# Designing a Minibinder Against a Lipocalin-Family Protein: A Mutation Walk-Through

The target was an apolipoprotein D and lipocalin family protein from *Primorskyibacter*, possibly a single domain of it. The binder was a 64-residue minibinder.

Target sequence: MRKAIVWPLLLAGCIAAKPDKPTVSFRDTSVAISSSTRFDPQRFAGDWTRLADFGSPYTDAGCGTLRFTPLPDNKMALRSCGEGAGAAMQYAIAPFGRLEAEGTDPIWVLWIAEDFGTAVLGTPSGAFGWIVNRGPRIQPDRYNAAADLLEFNGYDSSRLKRRQ

Starting binder sequence: QEEEEEEEELRERFRELLRRLAERDPESLRRVESAYGFRFGSGEFPPHIDEISVQYVEFLLSRP

Folding the sequences together gives this model.
Amino acid sequence: MRKAIVWPLLLAGCIAAKPDKPTVSFRDTSVAISSSTRFDPQRFAGDWTRLADFGSPYTDAGCGTLRFTPLPDNKMALRSCGEGAGAAMQYAIAPFGRLEAEGTDPIWVLWIAEDFGTAVLGTPSGAFGWIVNRGPRIQPDRYNAAADLLEFNGYDSSRLKRRQ
Amino acid sequence: QEEEEEEEELRERFRELLRRLAERDPESLRRVESAYGFRFGSGEFPPHIDEISVQYVEFLLSRP
């Protein structure tokens, strides 16, 4: 066996032995994850302040606003305002508040408040989790309920970081 | 019809779990009230209760 073959095989083996996208998970993936049956794309539209997250690579540093825009053909655009704001990510809207796109983790609306003023977002891999709110101010009981809902979905709430 | 009956069953289950939560962990009940925008026992109740809502209160009751 040539050393070059072994090294490429080791690199390929390392890639095969790791997830397709090596990520830190903030949830226990052996816990079931579920999503809301109350999701409504039109009511969900607009700006959400990210009040808490796990500091994942999916989160723009320094920008706490997520903008969701319903699109034709049952799609949703997401734009984060941040340094070098990228093109909007485009998702297909699947049942039960699941926003799906090829080559990236889906966004699941794990829970949405009755008034659509607060939501908990996450993903089955646990690569991210967010508490989002209409505006920067949230009642403490509402925030704590949202944090409980992350924990209910297997997230480690001790790693949750409050943003402003 | 069948979906309406299932929703009513979920709402009744949710109400029963909230009674238990009120006795065992009233602080968590206040958080559920805030999250769902109602006051337990006021005569108003959330119109849409799904399985996740029921499972969430079951989770709160299952914690030590």

The site on the target had three parts. One helix supplied D141, R142, N144, A145, D148, L149, E151 and F152, so it mixed acidic residues with nonpolar ones. A strand offered L110, W111 and I112, followed by A113 and E114 in a loop. Another loop, S34 to R38, ended in a positive charge.

The binder met this site with its second and third helices and nearby loops. On helix 2, R31 made a salt bridge with target D148, S34 bonded with target R142, and A35 lay against target W111. On helix 3, Q55, Y56 and F59 faced the target helix. R63, near the chain's end, paired with target D148 and E151, while D50, in a loop, hydrogen-bonded to target T37.

Both the complexes and the verdicts on binding came from computer modelling, not from laboratory measurement. Each mutant was compared with the parent sequence, meaning the best design so far, and replaced it only if predicted to be better.

## 1. F to W at position 59

This mutation exchanged one aromatic side chain for a larger one on binder helix 3. The mutant outperformed the parent sequence in silico and became the new parent. F59 had rested against target E151 and F152; W59 covered those two and D148 as well. Elsewhere, binder D50 gained a salt bridge with target R38, and Y56 gained a hydrogen bond to target D148, although R63 lost its salt bridge with target E151. The broader aromatic surface probably suited this stretch of the target helix.

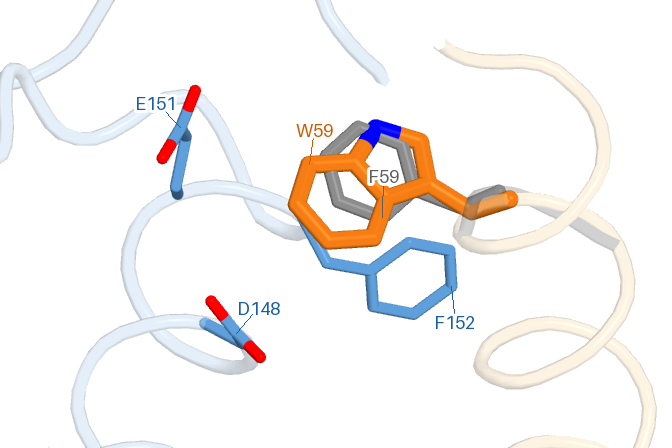
F to W at position 59, with the old side chain in gray, the new one in orange and target residues D148, E151 and F152 in blue. Throughout, dashed lines are the polar contacts of just the one model drawn; the text follows the consensus of the predictions, so the two can differ.

## 2. R to K at position 63

Here one positively charged residue replaced another near the end of the binder. The predicted effect was neutral, so the parent sequence stayed. R63 had formed a salt bridge with target D148, whereas K63 made only light contact with target D148 and E151. Keeping a positive charge beside two acids may explain why so little changed.

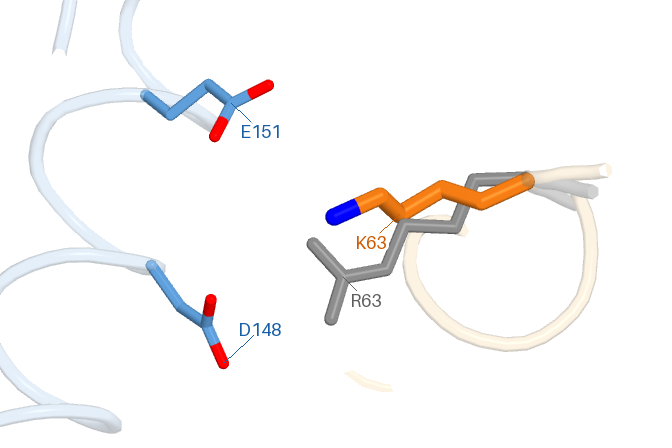
R to K at position 63, near target residues D148 and E151.

## 3. A to E at position 35

This mutation put a longer, negatively charged side chain on binder helix 2, where the small A35 lay against target W111. It was predicted to diminish binding severely, and the parent sequence was kept. E35 reached both target W111 and A145, but binder S34 lost its hydrogen bond to the backbone of target R142, and the D50 salt bridge with target R38 disappeared. A charged group was probably a poor match for the nonpolar surfaces of W111 and A145.

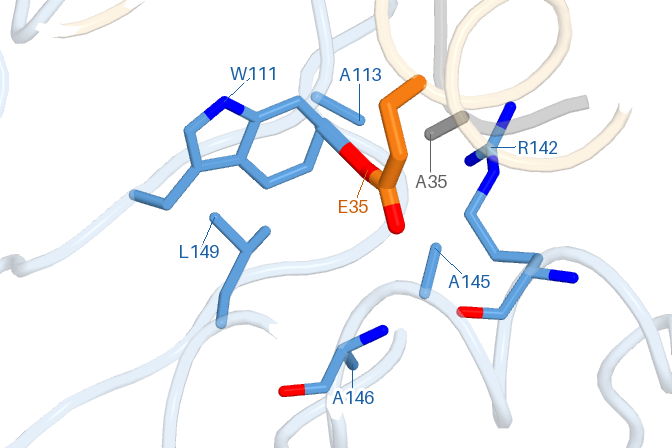
A to E at position 35, with target residues W111, R142, A145 and L149 among those drawn.

## 4. Q to L at position 55

On binder helix 3, a polar side chain gave way to a nonpolar one of similar size. Predicted affinity was lower, and the parent sequence remained in place. Both Q55 and L55 lay against target F152, with no other listed contact gained or lost. The contacts therefore do not explain the decline.

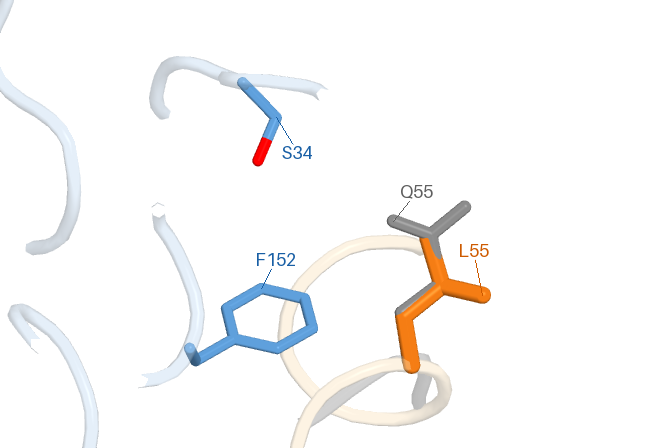
Q to L at position 55, near target residues S34 and F152.

## 5. L to Y at position 60

This mutation introduced a bulky aromatic residue with a hydroxyl group on binder helix 3, where L60 only grazed target D148. The mutant underperformed the parent sequence in silico and was not carried forward. Y60 hydrogen-bonded to target D148 and lay against it, yet Y56 lost its own bond to that residue, and D50 lost its salt bridge with target R38. The new contact may have come at the expense of better ones nearby.

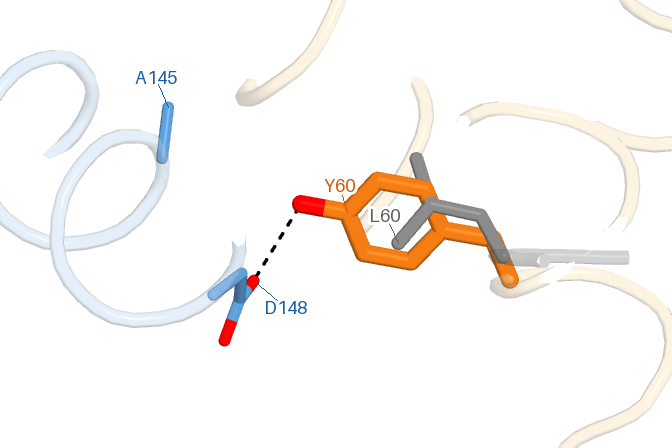
L to Y at position 60, near target residues A145 and D148.

## 6. L to Q at position 60

The same position next received a polar, uncharged side chain. The predicted effect was negative, and the parent sequence stayed. Q60 also gained a hydrogen bond to target D148, and binder R63 regained its salt bridge with target E151. Once more, however, the Y56 bond to D148 and the D50 salt bridge with R38 were lost. As with Y60, a new bond to D148 apparently did not make up for the contacts lost around it.

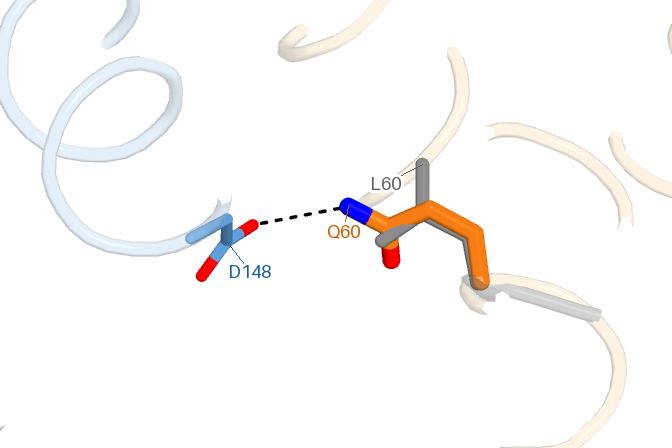
L to Q at position 60, near target residue D148.

## 7. D to V at position 50

In the binder loop before helix 3, this mutation replaced an acidic side chain with a nonpolar one. The mutant was predicted to bind less well than the parent sequence, which was retained. D50 had hydrogen-bonded to target T37 and formed a salt bridge with target R38; V50 did neither and only brushed T37. Valine has no charge to offer R38, which is a likely reason for the loss.

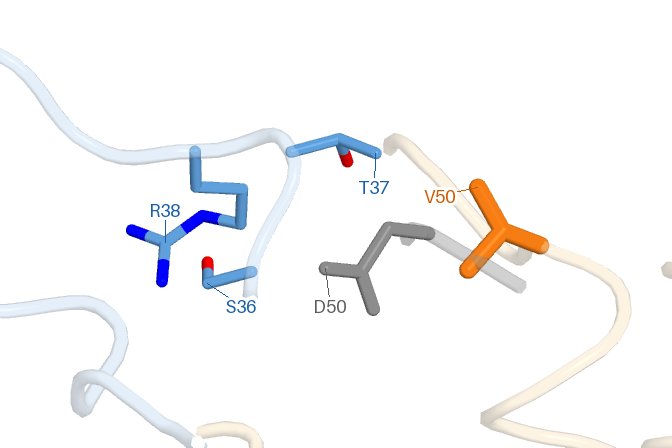
D to V at position 50, near target residues S36, T37 and R38.

## 8. D to S at position 50

Serine removed the charge at this position but kept a polar group. Predicted affinity was again lower, leaving the parent sequence unchanged. S50 made only slight contact with target T37, without the former hydrogen bond or the salt bridge with target R38. Binder S34 also lost its bond to the backbone of target R142. Polarity alone seemingly could not stand in for the negative charge.

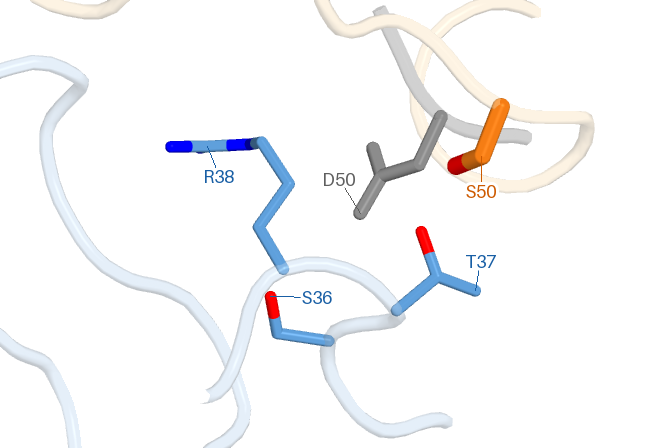
D to S at position 50, near target residues S36, T37 and R38.

## 9. R to Y at position 30

This mutation replaced a positively charged side chain with an aromatic one on binder helix 2. The mutant underperformed in silico, and the parent sequence was kept. Both R30 and Y30 made only marginal contact with target D141, so the contacts do not account for the result. Losing a positive charge near an acidic residue may have contributed, but that is uncertain.

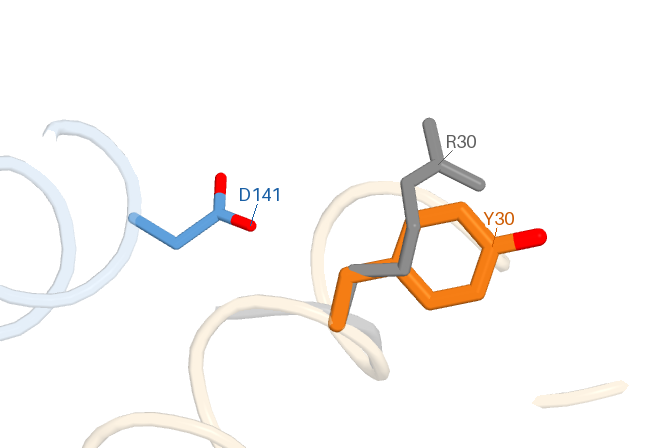
R to Y at position 30, near target residue D141.

## 10. Y to E at position 56

Here an acidic residue took the place of an aromatic one on binder helix 3. The mutation was predicted to diminish binding by a large margin, so the parent sequence stayed. Y56 had hydrogen-bonded to target D148 and lain against D148 and L149. E56 could not be placed reliably against the target, so its contacts cannot be read. Repulsion between its negative charge and that of D148 is a plausible cause.

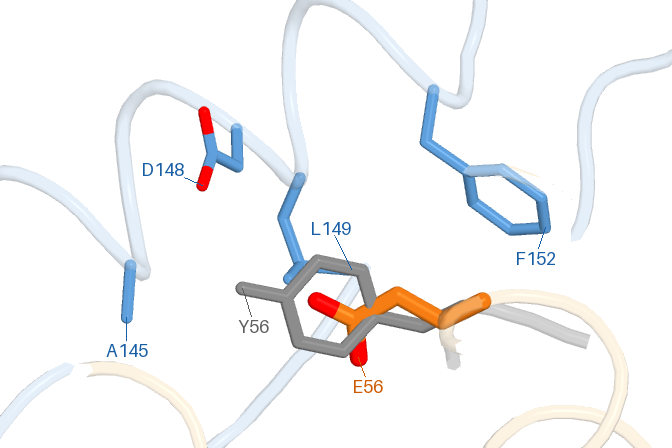
Y to E at position 56, near target residues A145, D148, L149 and F152.

## 11. Q to Y at position 55

Position 55 was revisited, this time with a large aromatic side chain. The predicted effect was negative, and the mutant did not replace the parent sequence. Y55 still lay against target F152, as Q55 had, while binder D50 lost its salt bridge with target R38. That loss may have mattered, but the contacts at position 55 itself do not show why Q was preferred.

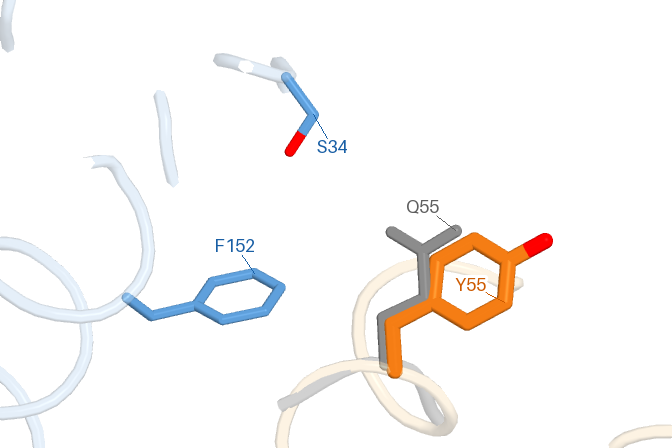
Q to Y at position 55, near target residues S34 and F152.

## 12. A to M at position 35

This mutation placed a long, nonpolar side chain where the small A35 touched target W111. It was predicted to boost binding greatly, and the mutant became the new parent sequence. M35 lay against target W111, A113, R142, A145 and L149, and its backbone bonded with that of target E114. Binder Y36 now lay against W111 rather than hydrogen-bonding to it, and I52 reached target F152. Compared with A35 and E35, methionine probably offered both the reach and the nonpolar character this pocket favored.

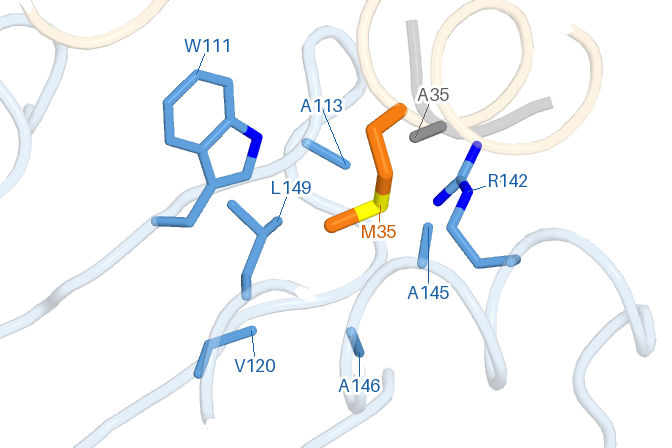
A to M at position 35, with target residues W111, A113, R142, A145 and L149 among those drawn.

## 13. W to M at position 59

The aromatic side chain at position 59 was exchanged for a flexible nonpolar one. Predicted affinity was far lower, and the parent sequence was retained. W59 had covered target D148, E151 and F152, but the model gave no dependable placement for M59. Because F59 and W59 both held contacts here, an aromatic ring seems to matter more than nonpolar character alone.

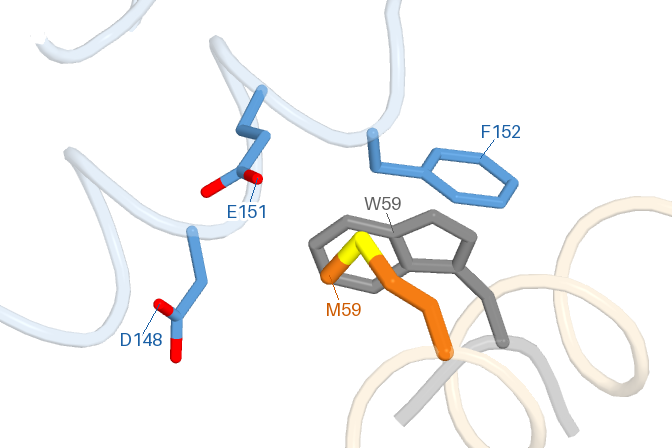
W to M at position 59, near target residues D148, E151 and F152.

## 14. R to M at position 63

This mutation removed the positive charge at position 63 while keeping a long side chain. The mutant fell far behind the parent sequence in silico and was set aside. R63 had made a salt bridge with target D148, whereas M63 held no lasting contact with the target. Binder M35 also lost its contact with target R142, and I52 its contact with F152. Since K63 had been tolerated, the positive charge is the likely requirement.

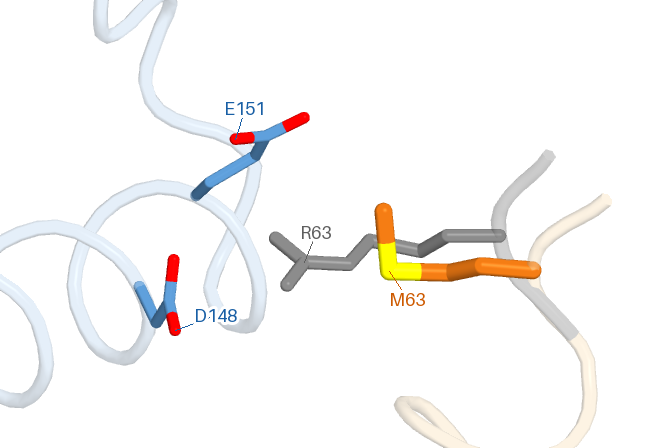
R to M at position 63, near target residues D148 and E151.

## 15. R to E at position 31 and R to Y at position 63

Two mutations came together: an acid replaced a base on binder helix 2, and an aromatic residue replaced R63. The pair was predicted to diminish binding severely, so the parent sequence stayed. R31 had lain against target D141, N144 and A145, and both arginines had made salt bridges with target D148. Neither new side chain was placed with confidence. Removing two positive charges near D148 probably hurt, but the separate share of each mutation remains unknown.

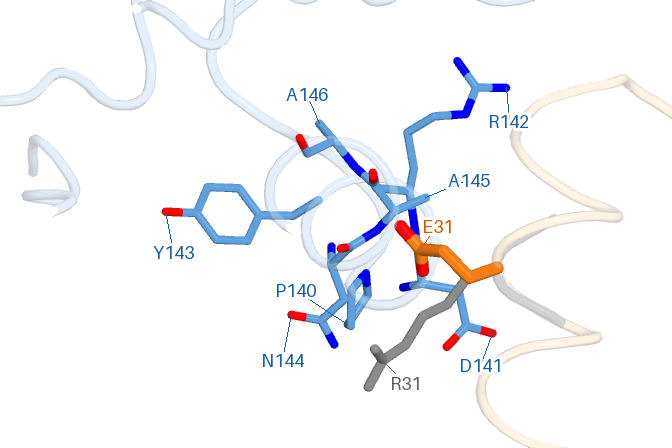
R to E at position 31, with the variant laid onto the earlier design's pose, near target residues D141, N144 and A145.

## 16. E to Q at position 7 and S to E at position 53

This mutant combined a loss of charge on binder helix 1 with a new acid on helix 3. It outperformed the parent sequence in silico and took its place. Position 7 had no stable contact with the target before or after. S53 had only skimmed target W111, while E53 formed a salt bridge with target R38 and both hydrogen-bonded to and lay against W111. The opposite charges at E53 and R38 offer a likely reason, though the mutations were not tested apart.

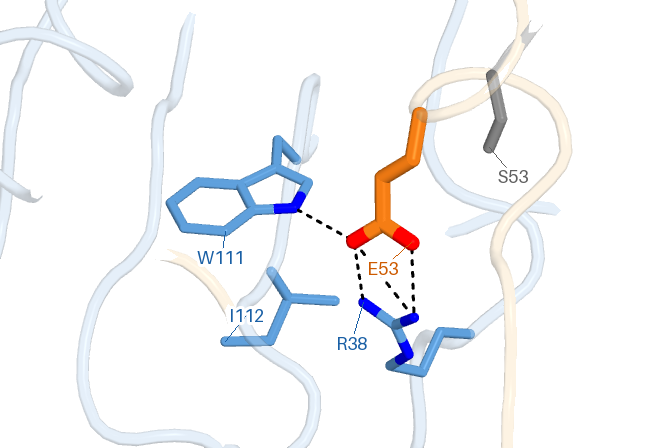
S to E at position 53, near target residues R38, W111 and I112.

## 17. S to I at position 34 and W to K at position 59

A nonpolar residue replaced a small polar one on helix 2, and a charged one replaced the tryptophan on helix 3. The predicted effect was strongly negative, and the parent sequence was kept. S34 had hydrogen-bonded to target Q139 and to the backbone of target R142, while W59 had covered D148, E151 and F152. Neither replacement settled into a trustworthy position. Isoleucine's side chain cannot hydrogen-bond and lysine has no aromatic ring, but the result cannot be divided between them.

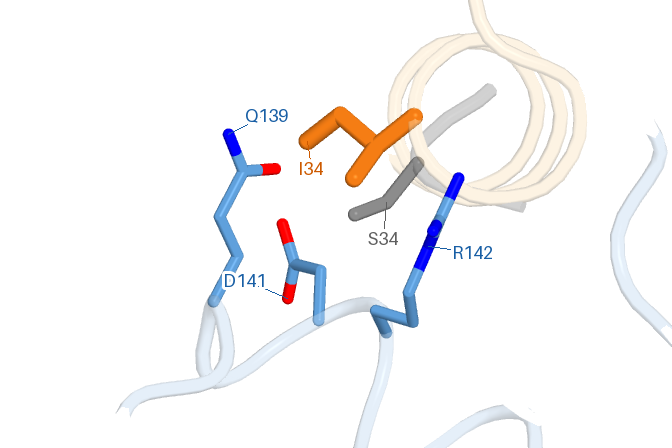
S to I at position 34, near target residues Q139, D141 and R142.

## 18. R to L at position 19

On binder helix 1, this mutation exchanged a positive charge for a nonpolar side chain. Predicted affinity was essentially unchanged, and the parent sequence stayed. Neither R19 nor L19 held a stable contact with the target, which fits the flat result.

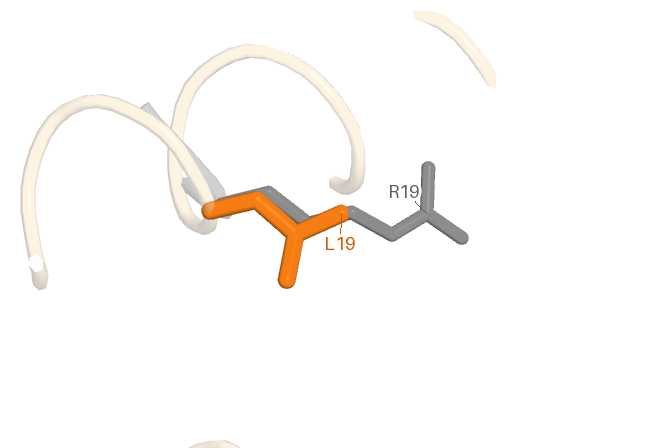
R to L at position 19, where no target residue lies close enough to be drawn.

## 19. E to R at position 53

The last mutation reversed the charge at position 53 on binder helix 3. The mutant was predicted to bind far less well, and the parent sequence was retained. E53 had formed a salt bridge with target R38 and had also engaged target W111; R53 had no reliable placement. Two positive charges facing each other would be expected to repel.

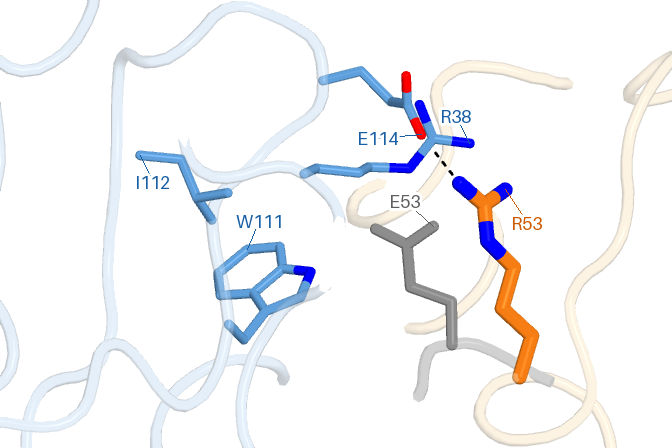
E to R at position 53, near target residues R38, W111, I112 and E114.

## The final design

The best design overall was the mutant from trial 16. It carried W59, M35, Q7 and E53, and its predicted binding was far better than that of the starting sequence.

Final binder sequence: QEEEEEQEELRERFRELLRRLAERDPESLRRVESMYGFRFGSGEFPPHIDEIEVQYVEWLLSRP

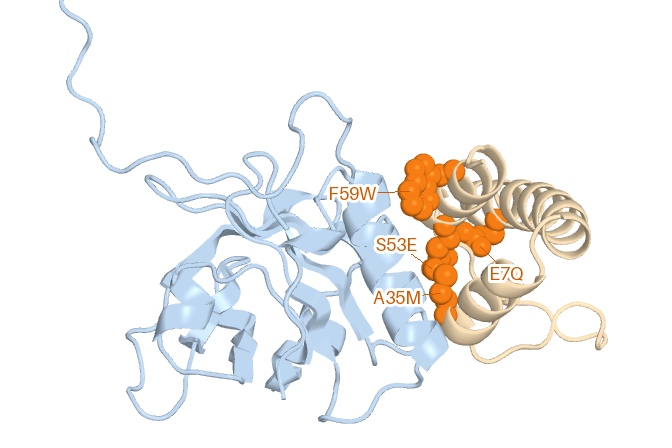
The whole final complex, with the target in pale blue, the binder in pale orange and the side chains that differ from the start as orange spheres.

## What this target wants from a binder

The predictions favored matching each part of the site with its own chemistry. Around target W111 and A145, position 35 called for a long, nonpolar side chain: methionine far surpassed alanine, while glutamate did badly. Along the target helix, position 59 favored a large aromatic residue, with tryptophan ahead of phenylalanine and methionine a poor substitute. Y56 was also worth keeping, since glutamate there fared much worse.

Target D148 and E151 favored positive charge nearby. At position 63, arginine and lysine were about equal, and methionine was far worse. R31 probably helped in the same way, but it was changed only alongside R63. At the other edge, target R38 favored acids. D50 outdid both valine and serine, and E53 was far better than arginine, although its gain over serine arrived together with the change at position 7.

Some preferences were clear without being explained. Q55 did better than leucine or tyrosine, and L60 did better than tyrosine or glutamine, even though both of those replacements bonded to target D148. S34 made several polar contacts, but its own importance was never isolated.

The predictions therefore advised against acids facing D148, positive charge facing R38, and charge pressed against W111 from position 35. They also suggested judging a new hydrogen bond by what it displaces.